Q: The target is the DUF6265 domain-containing protein from Xanthomonadaceae, possibly one domain of a longer chain.
Target sequence: MPRLQPLAWMLGSWQRTGLPEGDCGYERWHPDGSGFAGVGARLKDGRLVFEERLRLEADSDGVFYVADVAENTHPVRFRLVAQAGHRAIFENPEHDFPKRIAYRLDGDVLEVSTSGNGREVVFRFRRSSAATLDRGD
Starting binder, a minibinder of 81 residues: MSKEERLKKLQEMRAEMRAAIKKAKEKAEKSSAKEAARIYRETLKELEDIVGESVPGIPNKLLDELQRLLDEVEEKARKEQ

Predicted structure:
């Protein structure tokens, strides 16, 4: 999967930082066929309260960040619009929020910024091997 | 989790969020614009703590609606100064 090699730095397990005591969150990426598959999750007081499935895919139209929302029949797709070193920016101008997702690895800190319509939310993670990985497959 | 389990958790979370927003609106409608803005800001922060780490790229429509309510009330508060 040479089209995704510039994004290989996203692979691995990432533990959310800066959360209140008792909370945790993680994001995980691994190779899967010709793309990358990911999972994002949040736990509150040890209880899983949210889980999302993600993909990075490449086709003739470009490279896409794809989020599978359980309540939707179709996933939301964001096109890779800039990539250099350990930075990647994905956009979907037709989406309400976010319109832009930016990943940046700076040292051992993965920063993810979501933005659009004058609002920005930033998440920070550190690489981890200790995350609980419950994949019934 | 299965897709069914993920959907059920989302539905439960959404119901809790709707109830919190309804309660906040009831309080805010009885309040000055300045106090209403404070109520909506506190409610938004509380709900963001529940879903704020939702995976980037998935908007929470209820958070967006609450943000719009807050924006409207903040503008009203500025005009009343």
């Amino acid at each position: 999967m040479p089209r995704l090699q510039p994004l290989a730095w996203m692979l691995g397990s990432w533990q959310r930082t800066g959360l209140p005591e008792g909370d945790c969150g993680y994001e995980r990426w691994h190779p899967d066929g010709s793309g990358f598959a990911g999972v994002g999750a949040r736990l509150k007081d040890g209880r899983l309260v949210f889980e999302e499935r993600l993909r990075l895919e490449a086709d003739s139209d470009g490279v896409f960040y794809v989020a599978d929302v359980a309540e939707n029949t179709h996933p939301v797709r964001f096109r890779l619009v800039a990539q250099a070193g350990h930075r990647a920016i994905f956009e979907n101008p037709e989406h309400d929020f976010p319109k832009r997702i930016a990943y940046r690895l700076d040292g051992d800190v993965l920063e993810v910024s979501t933005s659009g319509n004058g609002r920005e939310v930033v998440f920070r993670f550190r690489r981890s091997s200790a995350a609980t990985l419950d994949r019934g497959d | 989790m299965s897709k069914e389990e993920r959907l059920k958790k989302l539905q439960e979370m959404r119901a809790e969020m709707r109830a919190a927003i309804k309660k906040a609106k009831e309080k805010a409608e009885k309040s000055s614009a300045k106090e209403a803005a404070r109520i909506y800001r506190e409610t938004l922060k509380e709900l963001e703590d529940i879903v704020g780490e939702s995976v980037p790229g998935i908007p929470n429509k209820l958070l967006d609606e609450l943000q719009r309510l807050l924006d409207e009330v903040e503008e009203k508060a500025r005009k009343e100064q």
Structures and effects alike are computed, not measured: each effect rests on how a structure prediction model scores the interface. The first step makes two substitutions in the binder, I58→A in the loop before helix 3 and D64→E within that helix. What happens?

A: Predicted affinity falls, so the starting design stays the running best. The model cannot place either binder on the target with confidence, so there are no dependable contacts to explain the drop. I58→A trims a large nonpolar side chain to a small one, while D64→E keeps the negative charge and adds length. Which of them matters is unresolved.

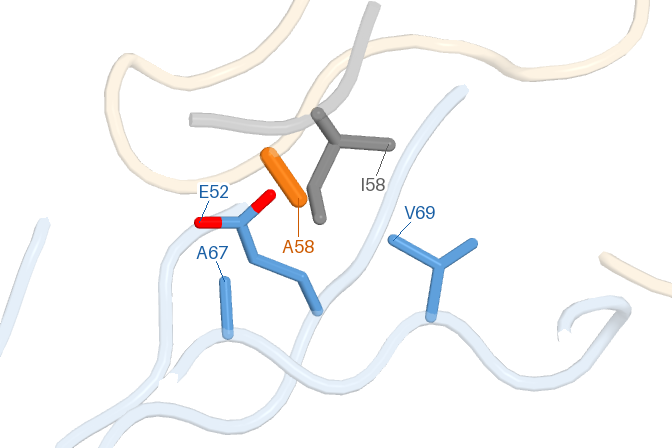
I58→A close up, with the old side chain in gray, the new one in orange and target residues E52, A67 and V69 in blue. The close-ups each come from a single predicted structure, whose polar contacts are dashed; the discussion ignores those that don't recur across predictions.

Q: From the starting design again, L7→K puts a charge on helix 1 and P56→F puts an aromatic ring in the loop after helix 2. How does the pair do?

A: It performs about as well in silico as the starting design, which is kept. Neither version has a trustworthy placement, so neither residue can be assigned a partner on the target. The near-tie could mean that both changes are neutral or that they offset each other.

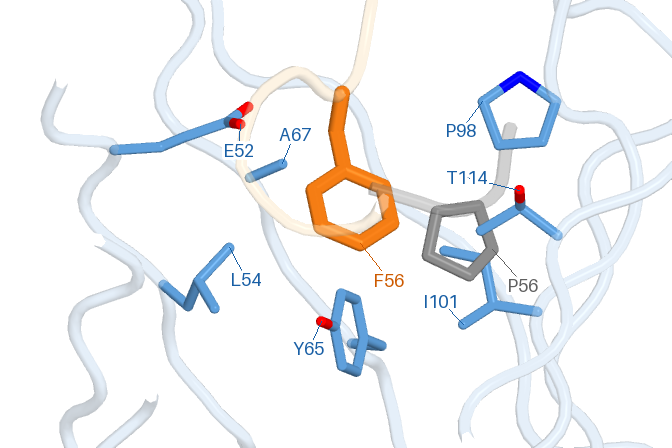
P56→F, with the old binder laid onto the new pose, near target residues E52, L54, Y65, A67, P98, I101 and T114.

Q: Next come K9→E, which reverses a charge on helix 1, and D49→S, which removes one from helix 2. Does the starting design gain or lose?

A: It loses: the variant underperforms in silico, and neither substitution is carried forward. Both alter the binder's charge, but without a confident placement before or after, the contacts cannot say why that hurts, or which change is responsible.

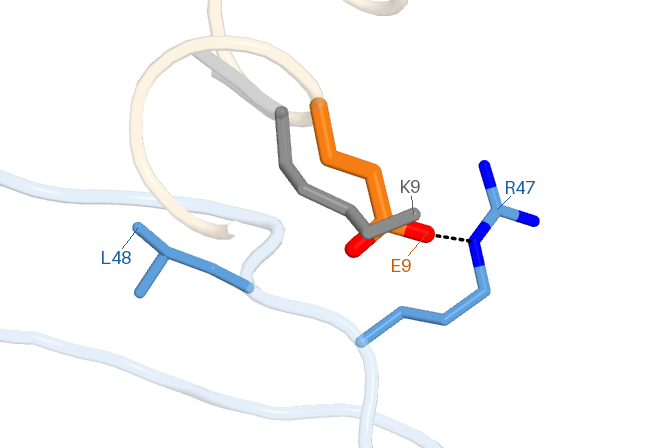
K9→E, with the old binder laid onto the new pose, near target residues R47 and L48.

Q: Now a single substitution in the loop between helices 2 and 3: V55→L, one nonpolar side chain for a slightly longer one. What does it do?

A: Predicted affinity rises by a large margin, and V55→L becomes part of the running best. V55 had no reliable contacts; L55 rests against the target's G40, A41, F50, E51 and E52 in a placement the model now trusts. A likely reason is size, since leucine's extra length gives it more nonpolar surface to bury.

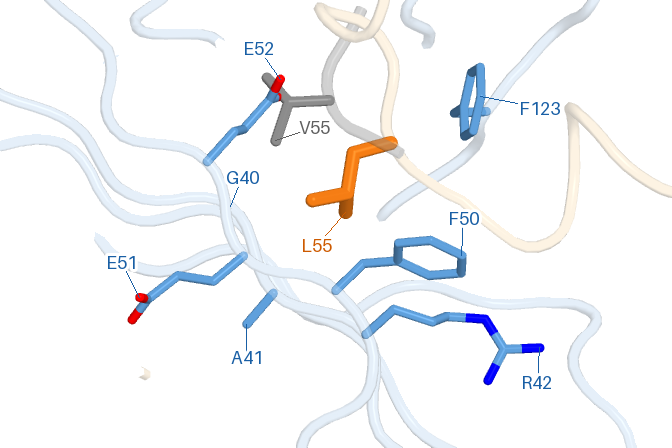
V55→L among target residues G40, A41, R42, F50, E51, E52 and F123.

Q: With L55 in place, the next step is K61→P, at the start of helix 3. What is the effect?

A: Predicted affinity drops sharply, so K61 stays. In the running best, K61 lies against the target's D96; with P61 the confident placement is gone. The substitution removes a positive charge beside an acidic residue, but that single contact does not explain so large a fall.

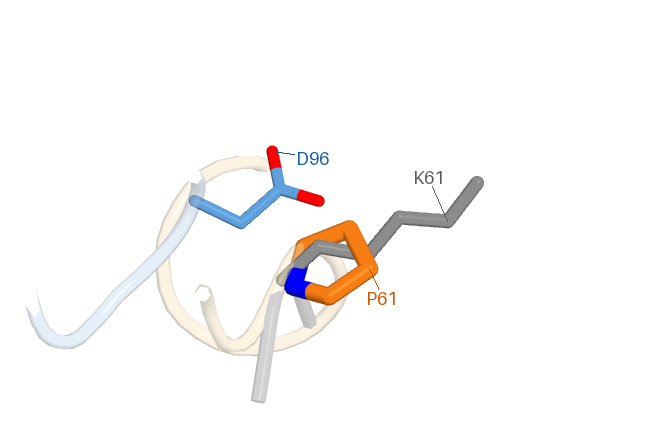
K61→P, with the variant laid onto the earlier design's pose, near target residue D96.

Q: What about E53→K, a charge reversal at the end of helix 2?

A: It greatly underperforms in silico and is dropped. E53 forms a salt bridge with the target's K44, and its backbone hydrogen-bonds to R42. K53 has neither contact and rests against F123 instead. Elsewhere, binder residue L63 gains contact with R119, while S54 loses F50 and D64 is no longer close to the like-charged D96. The probable reason is charge: a lysine cannot pair with K44 as a glutamate does.

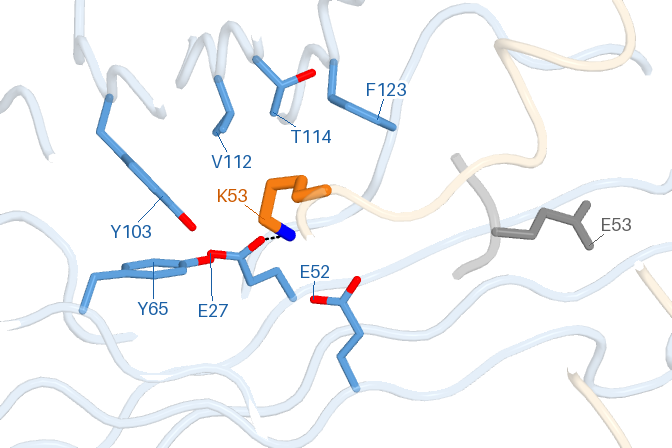
E53→K, with the old binder laid onto the new pose, near target residues E27, E52, Y65, Y103, V112, T114 and F123.

Q: Back on the running best, P56→V exchanges one nonpolar loop residue for another. How does it fare?

A: Far worse in silico, so P56 remains. The proline touches the target's V112 and F123, and the valine variant has no dependable placement. Both side chains are nonpolar and similar in size, so the listed contacts do not account for such a large loss.

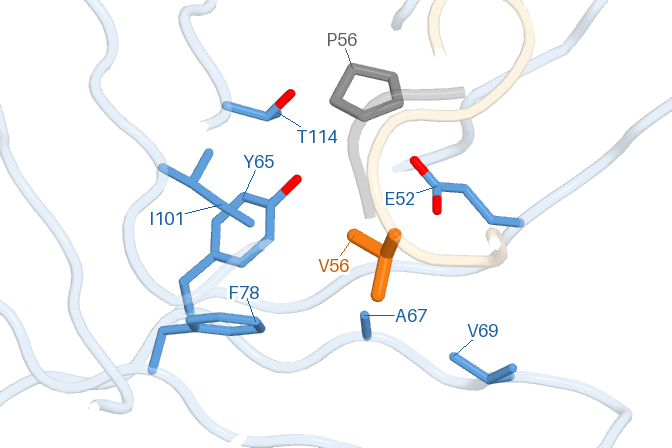
P56→V, with the variant laid onto the earlier design's pose, near target residues E52, Y65, A67, V69, F78, I101 and T114.

Q: Two substitutions come together next: R6→L on helix 1 and L44→V on helix 2. What do they do to the running best?

A: They lower its predicted affinity severely, and neither is kept. R6 lies along the target's E51 and A70, though it is also near the like-charged R53; L44 sits against R119. All of this is lost with the confident placement. R6→L removes a positive charge that may favor E51, and L44→V shortens a nonpolar side chain, but the pair cannot be separated.

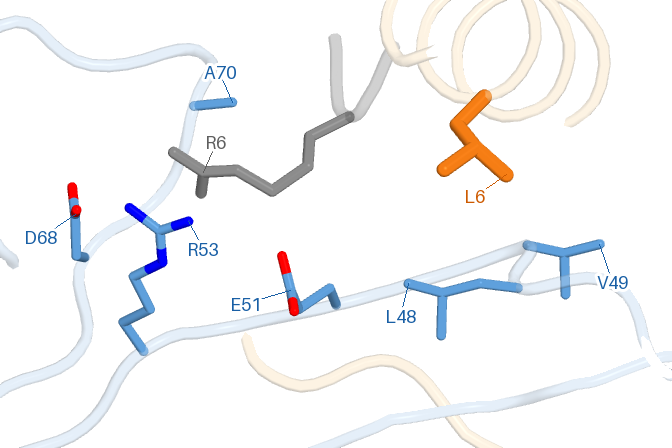
R6→L, with the variant laid onto the earlier design's pose, near target residues L48, V49, E51, R53, D68 and A70.

Q: Then M13→Q on helix 1 and L63→F on helix 3, both made at once. Is the running best replaced?

A: No, the double variant falls far behind it in silico. M13 covers the target's F50 and L63 lies against F97, and neither contact survives with confidence. Putting a polar glutamine where methionine meets an aromatic ring is a plausible cost, yet the bulkier F63 could be equally to blame.

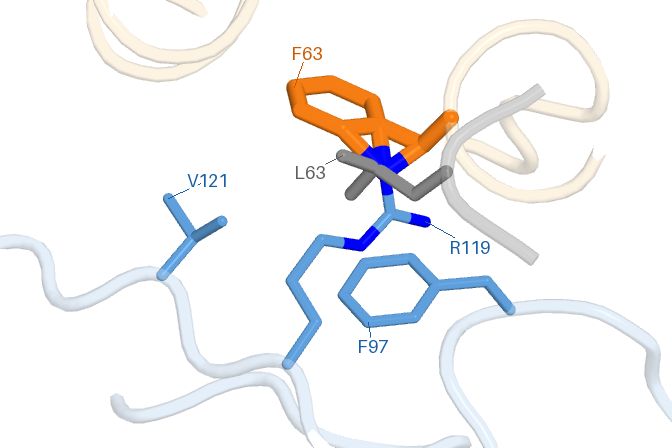
L63→F near target residues F97, R119 and V121.

Q: S54→I changes the residue just before L55, from small and polar to large and nonpolar. What follows?

A: Predicted affinity collapses, and S54 stays. Its backbone hydrogen-bonds to the target's R16 while its side chain rests against F50. With I54 the model finds no placement it trusts. Isoleucine is much larger than serine, so a lack of room beside F50 may be the reason.

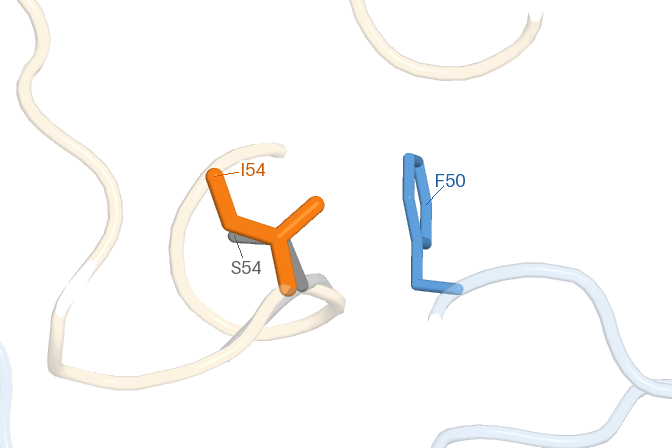
S54→I near target residue F50.

Q: K61→P returns, this time with L66→A further along helix 3. How does this pair compare with the running best?

A: It outperforms it in silico by a clear margin, so P61 and A66 join L55 in the running best. P61 keeps the contact with the target's D96 that K61 had, and residue 66 has no steady target contact before or after. K61→P alone was very damaging, so L66→A evidently makes the difference once proline is present. Its effect beside K61 is unknown, and the contacts do not reveal how it helps.

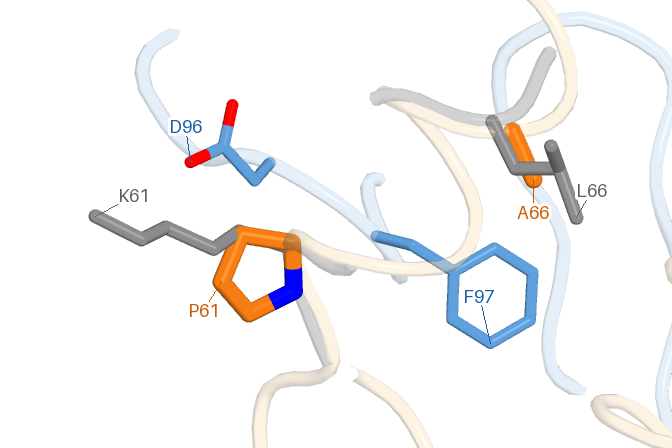
K61→P and L66→A near target residues D96 and F97.

Q: On this new running best, S54→A and L55→M alter two neighboring loop residues. What is the result?

A: A steep fall in predicted affinity, so both originals stay. S54 had its backbone hydrogen bond to R16 and its contact with F50; L55 had G40, A41, F50, E51 and E52. None persists with confidence. Alanine lacks serine's polar group and methionine has a different shape from leucine, but nothing here shows which change does the harm.

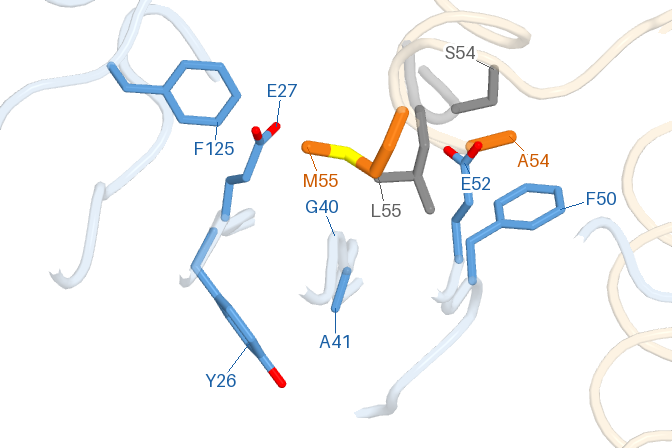
S54→A and L55→M near target residues Y26, E27, G40, A41, F50, E52 and F125.

Q: The next step pairs K3→E on helix 1 with G52→D near the end of helix 2. Where does that leave the design?

A: Far below the running best in silico, which therefore stands. K3 rests against the target's A70, and the backbone of G52 hydrogen-bonds to R16; the variant keeps neither with confidence. An aspartate might be expected to suit the positive R16, but it also adds bulk where glycine has no side chain, which may be the problem. K3→E could contribute too.

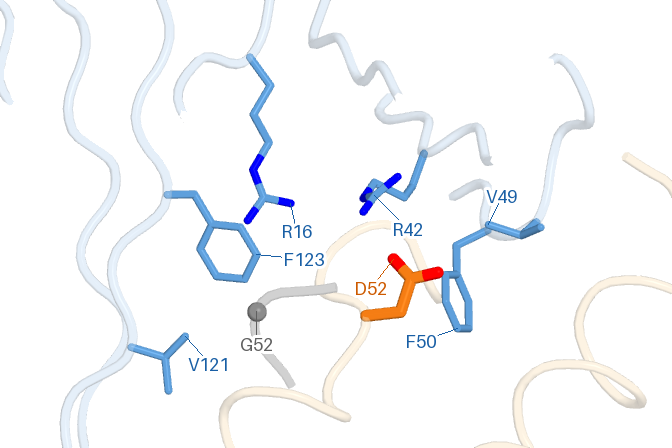
G52→D, with the variant laid onto the earlier design's pose, near target residues R16, R42, V49, F50, V121 and F123.

Q: L55→V and A66→L restore the starting residues at both positions, while P61 stays. Does the design hold up?

A: It does not; predicted affinity falls heavily and both substitutions are rejected. V55 loses the contacts L55 made with G40, A41, F50, E51 and E52, in keeping with the shorter side chain offering less nonpolar surface. L66 beside P61 already proved harmful with L55 present, so either reversal could be enough.

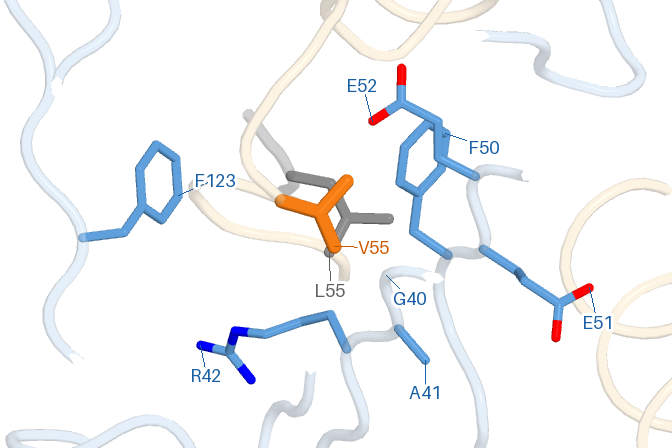
L55→V near target residues G40, A41, R42, F50, E51, E52 and F123.

Q: At the very start of the chain, M1→A cuts a long nonpolar side chain down to a methyl group. What does that change?

A: A great deal: the variant badly underperforms in silico, and M1 is retained. M1 covers the target's L48 and V49, while A1 has no dependable contact. The likely reason is lost nonpolar surface, since alanine is too small to cover the same area.

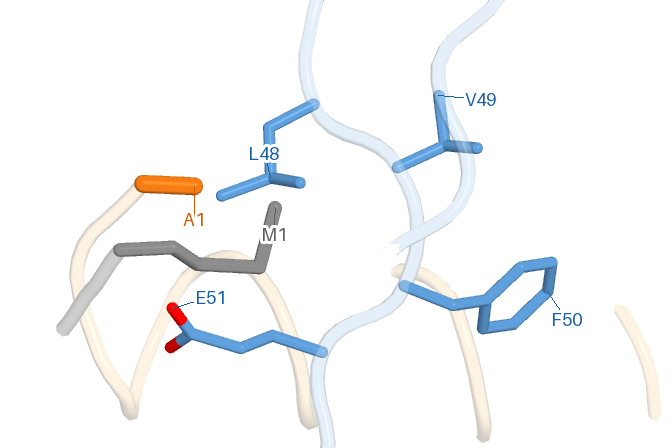
M1→A, with the variant laid onto the earlier design's pose, near target residues L48, V49, F50 and E51.

Q: Position 53 comes up again, now as E53→L, which swaps the charge for a nonpolar side chain. How does leucine do there?

A: Predicted affinity falls, though less drastically than in many other steps, and E53 stays. L53 keeps the backbone hydrogen bond to the target's R42 and gains contact with P20 and R42, but the salt bridge with K44 is gone. That lost charge pairing is the probable cost, and the new contacts do not make up for it.

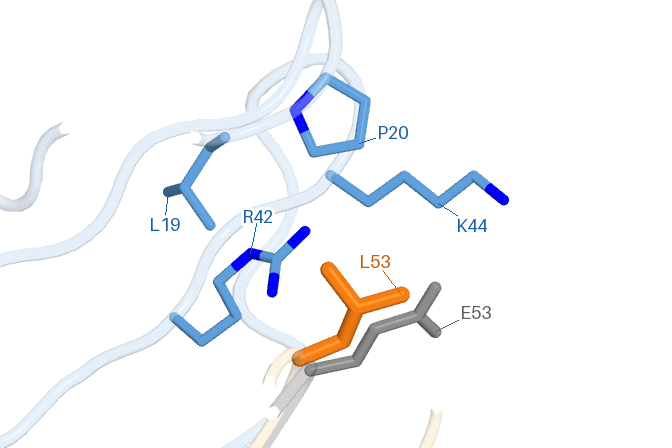
E53→L near target residues L19, P20, R42 and K44.

Q: E53→K is tried once more, on the current running best and together with N60→M in the loop before helix 3. What is the outcome?

A: Roughly level in silico, so the running best is unchanged. K53 keeps the backbone hydrogen bond to R42 but loses the salt bridge with K44. M60 keeps N60's backbone-to-backbone hydrogen bond with F97 and adds side-chain contact with that ring. Elsewhere, R14 gains contact with E71 and S54 loses its backbone bond to R16. The nonpolar contact at F97 may offset the lost charge pairing, but the two effects are not separated.

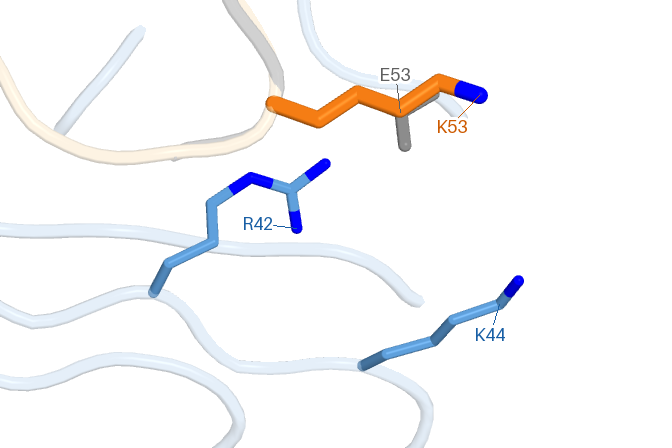
E53→K near target residues R42 and K44.

Q: Which design is best overall, and how does it sit on the target?

A: It is the starting binder with V55→L, K61→P and L66→A, and it far outperforms the start in silico. Its modelled placement is confident. Helix 1 lies along the target's F50 and A70, with R14 in a salt bridge to E71. Helix 2 brings E48 to R119 and E53 to K44, and the following loop carries L55 into its pocket of contacts. On helix 3, L63 meets F97 and Q67 hydrogen-bonds to R119.
Final design: MSKEERLKKLQEMRAEMRAAIKKAKEKAEKSSAKEAARIYRETLKELEDIVGESLPGIPNPLLDEAQRLLDEVEEKARKEQ

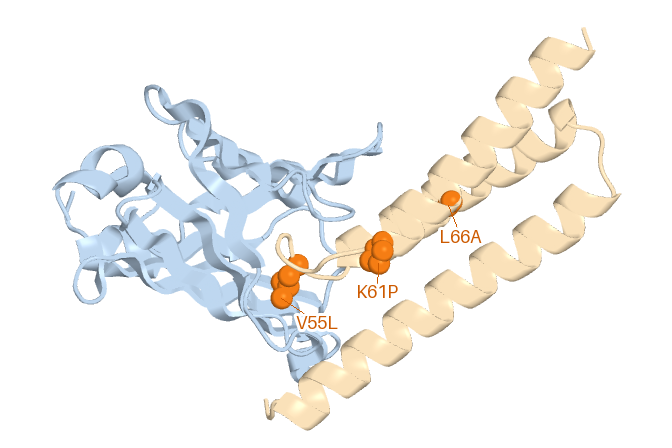
The whole final complex, with the target in pale blue, the binder in pale orange and the side chains that differ from the start as orange spheres.

Q: What, then, does this target want from a binder?

A: The predictions favor a nonpolar core with charges matched around it. Position 55 matters most clearly: leucine serves well against G40, A41 and F50, valine is too short, and methionine was tried only alongside S54→A. M1 should stay long and nonpolar to cover L48 and V49. M13 against F50 and L63 against F97 also look worth keeping, though they were changed only together.

Around that core, the target's positive residues call for acidic partners. Glutamate at 53 pairs with K44; leucine there is worse, and lysine is very costly alone but tolerated beside N60→M in the later design. E48 opposite R119, and R14 opposite E71, follow the same logic but were never varied.

The tight stretch before L55 is best left small. Isoleucine at 54 is strongly disfavored, and G52→D fails in company with K3→E. P56 is preferred over valine once the placement is confident, for reasons the contacts leave open. On helix 3, proline at 61 is favored with alanine at 66, not with leucine. What to avoid, then, is shortening the nonpolar anchors, adding bulk at 54, and giving up the charge pairing at 53 without compensation.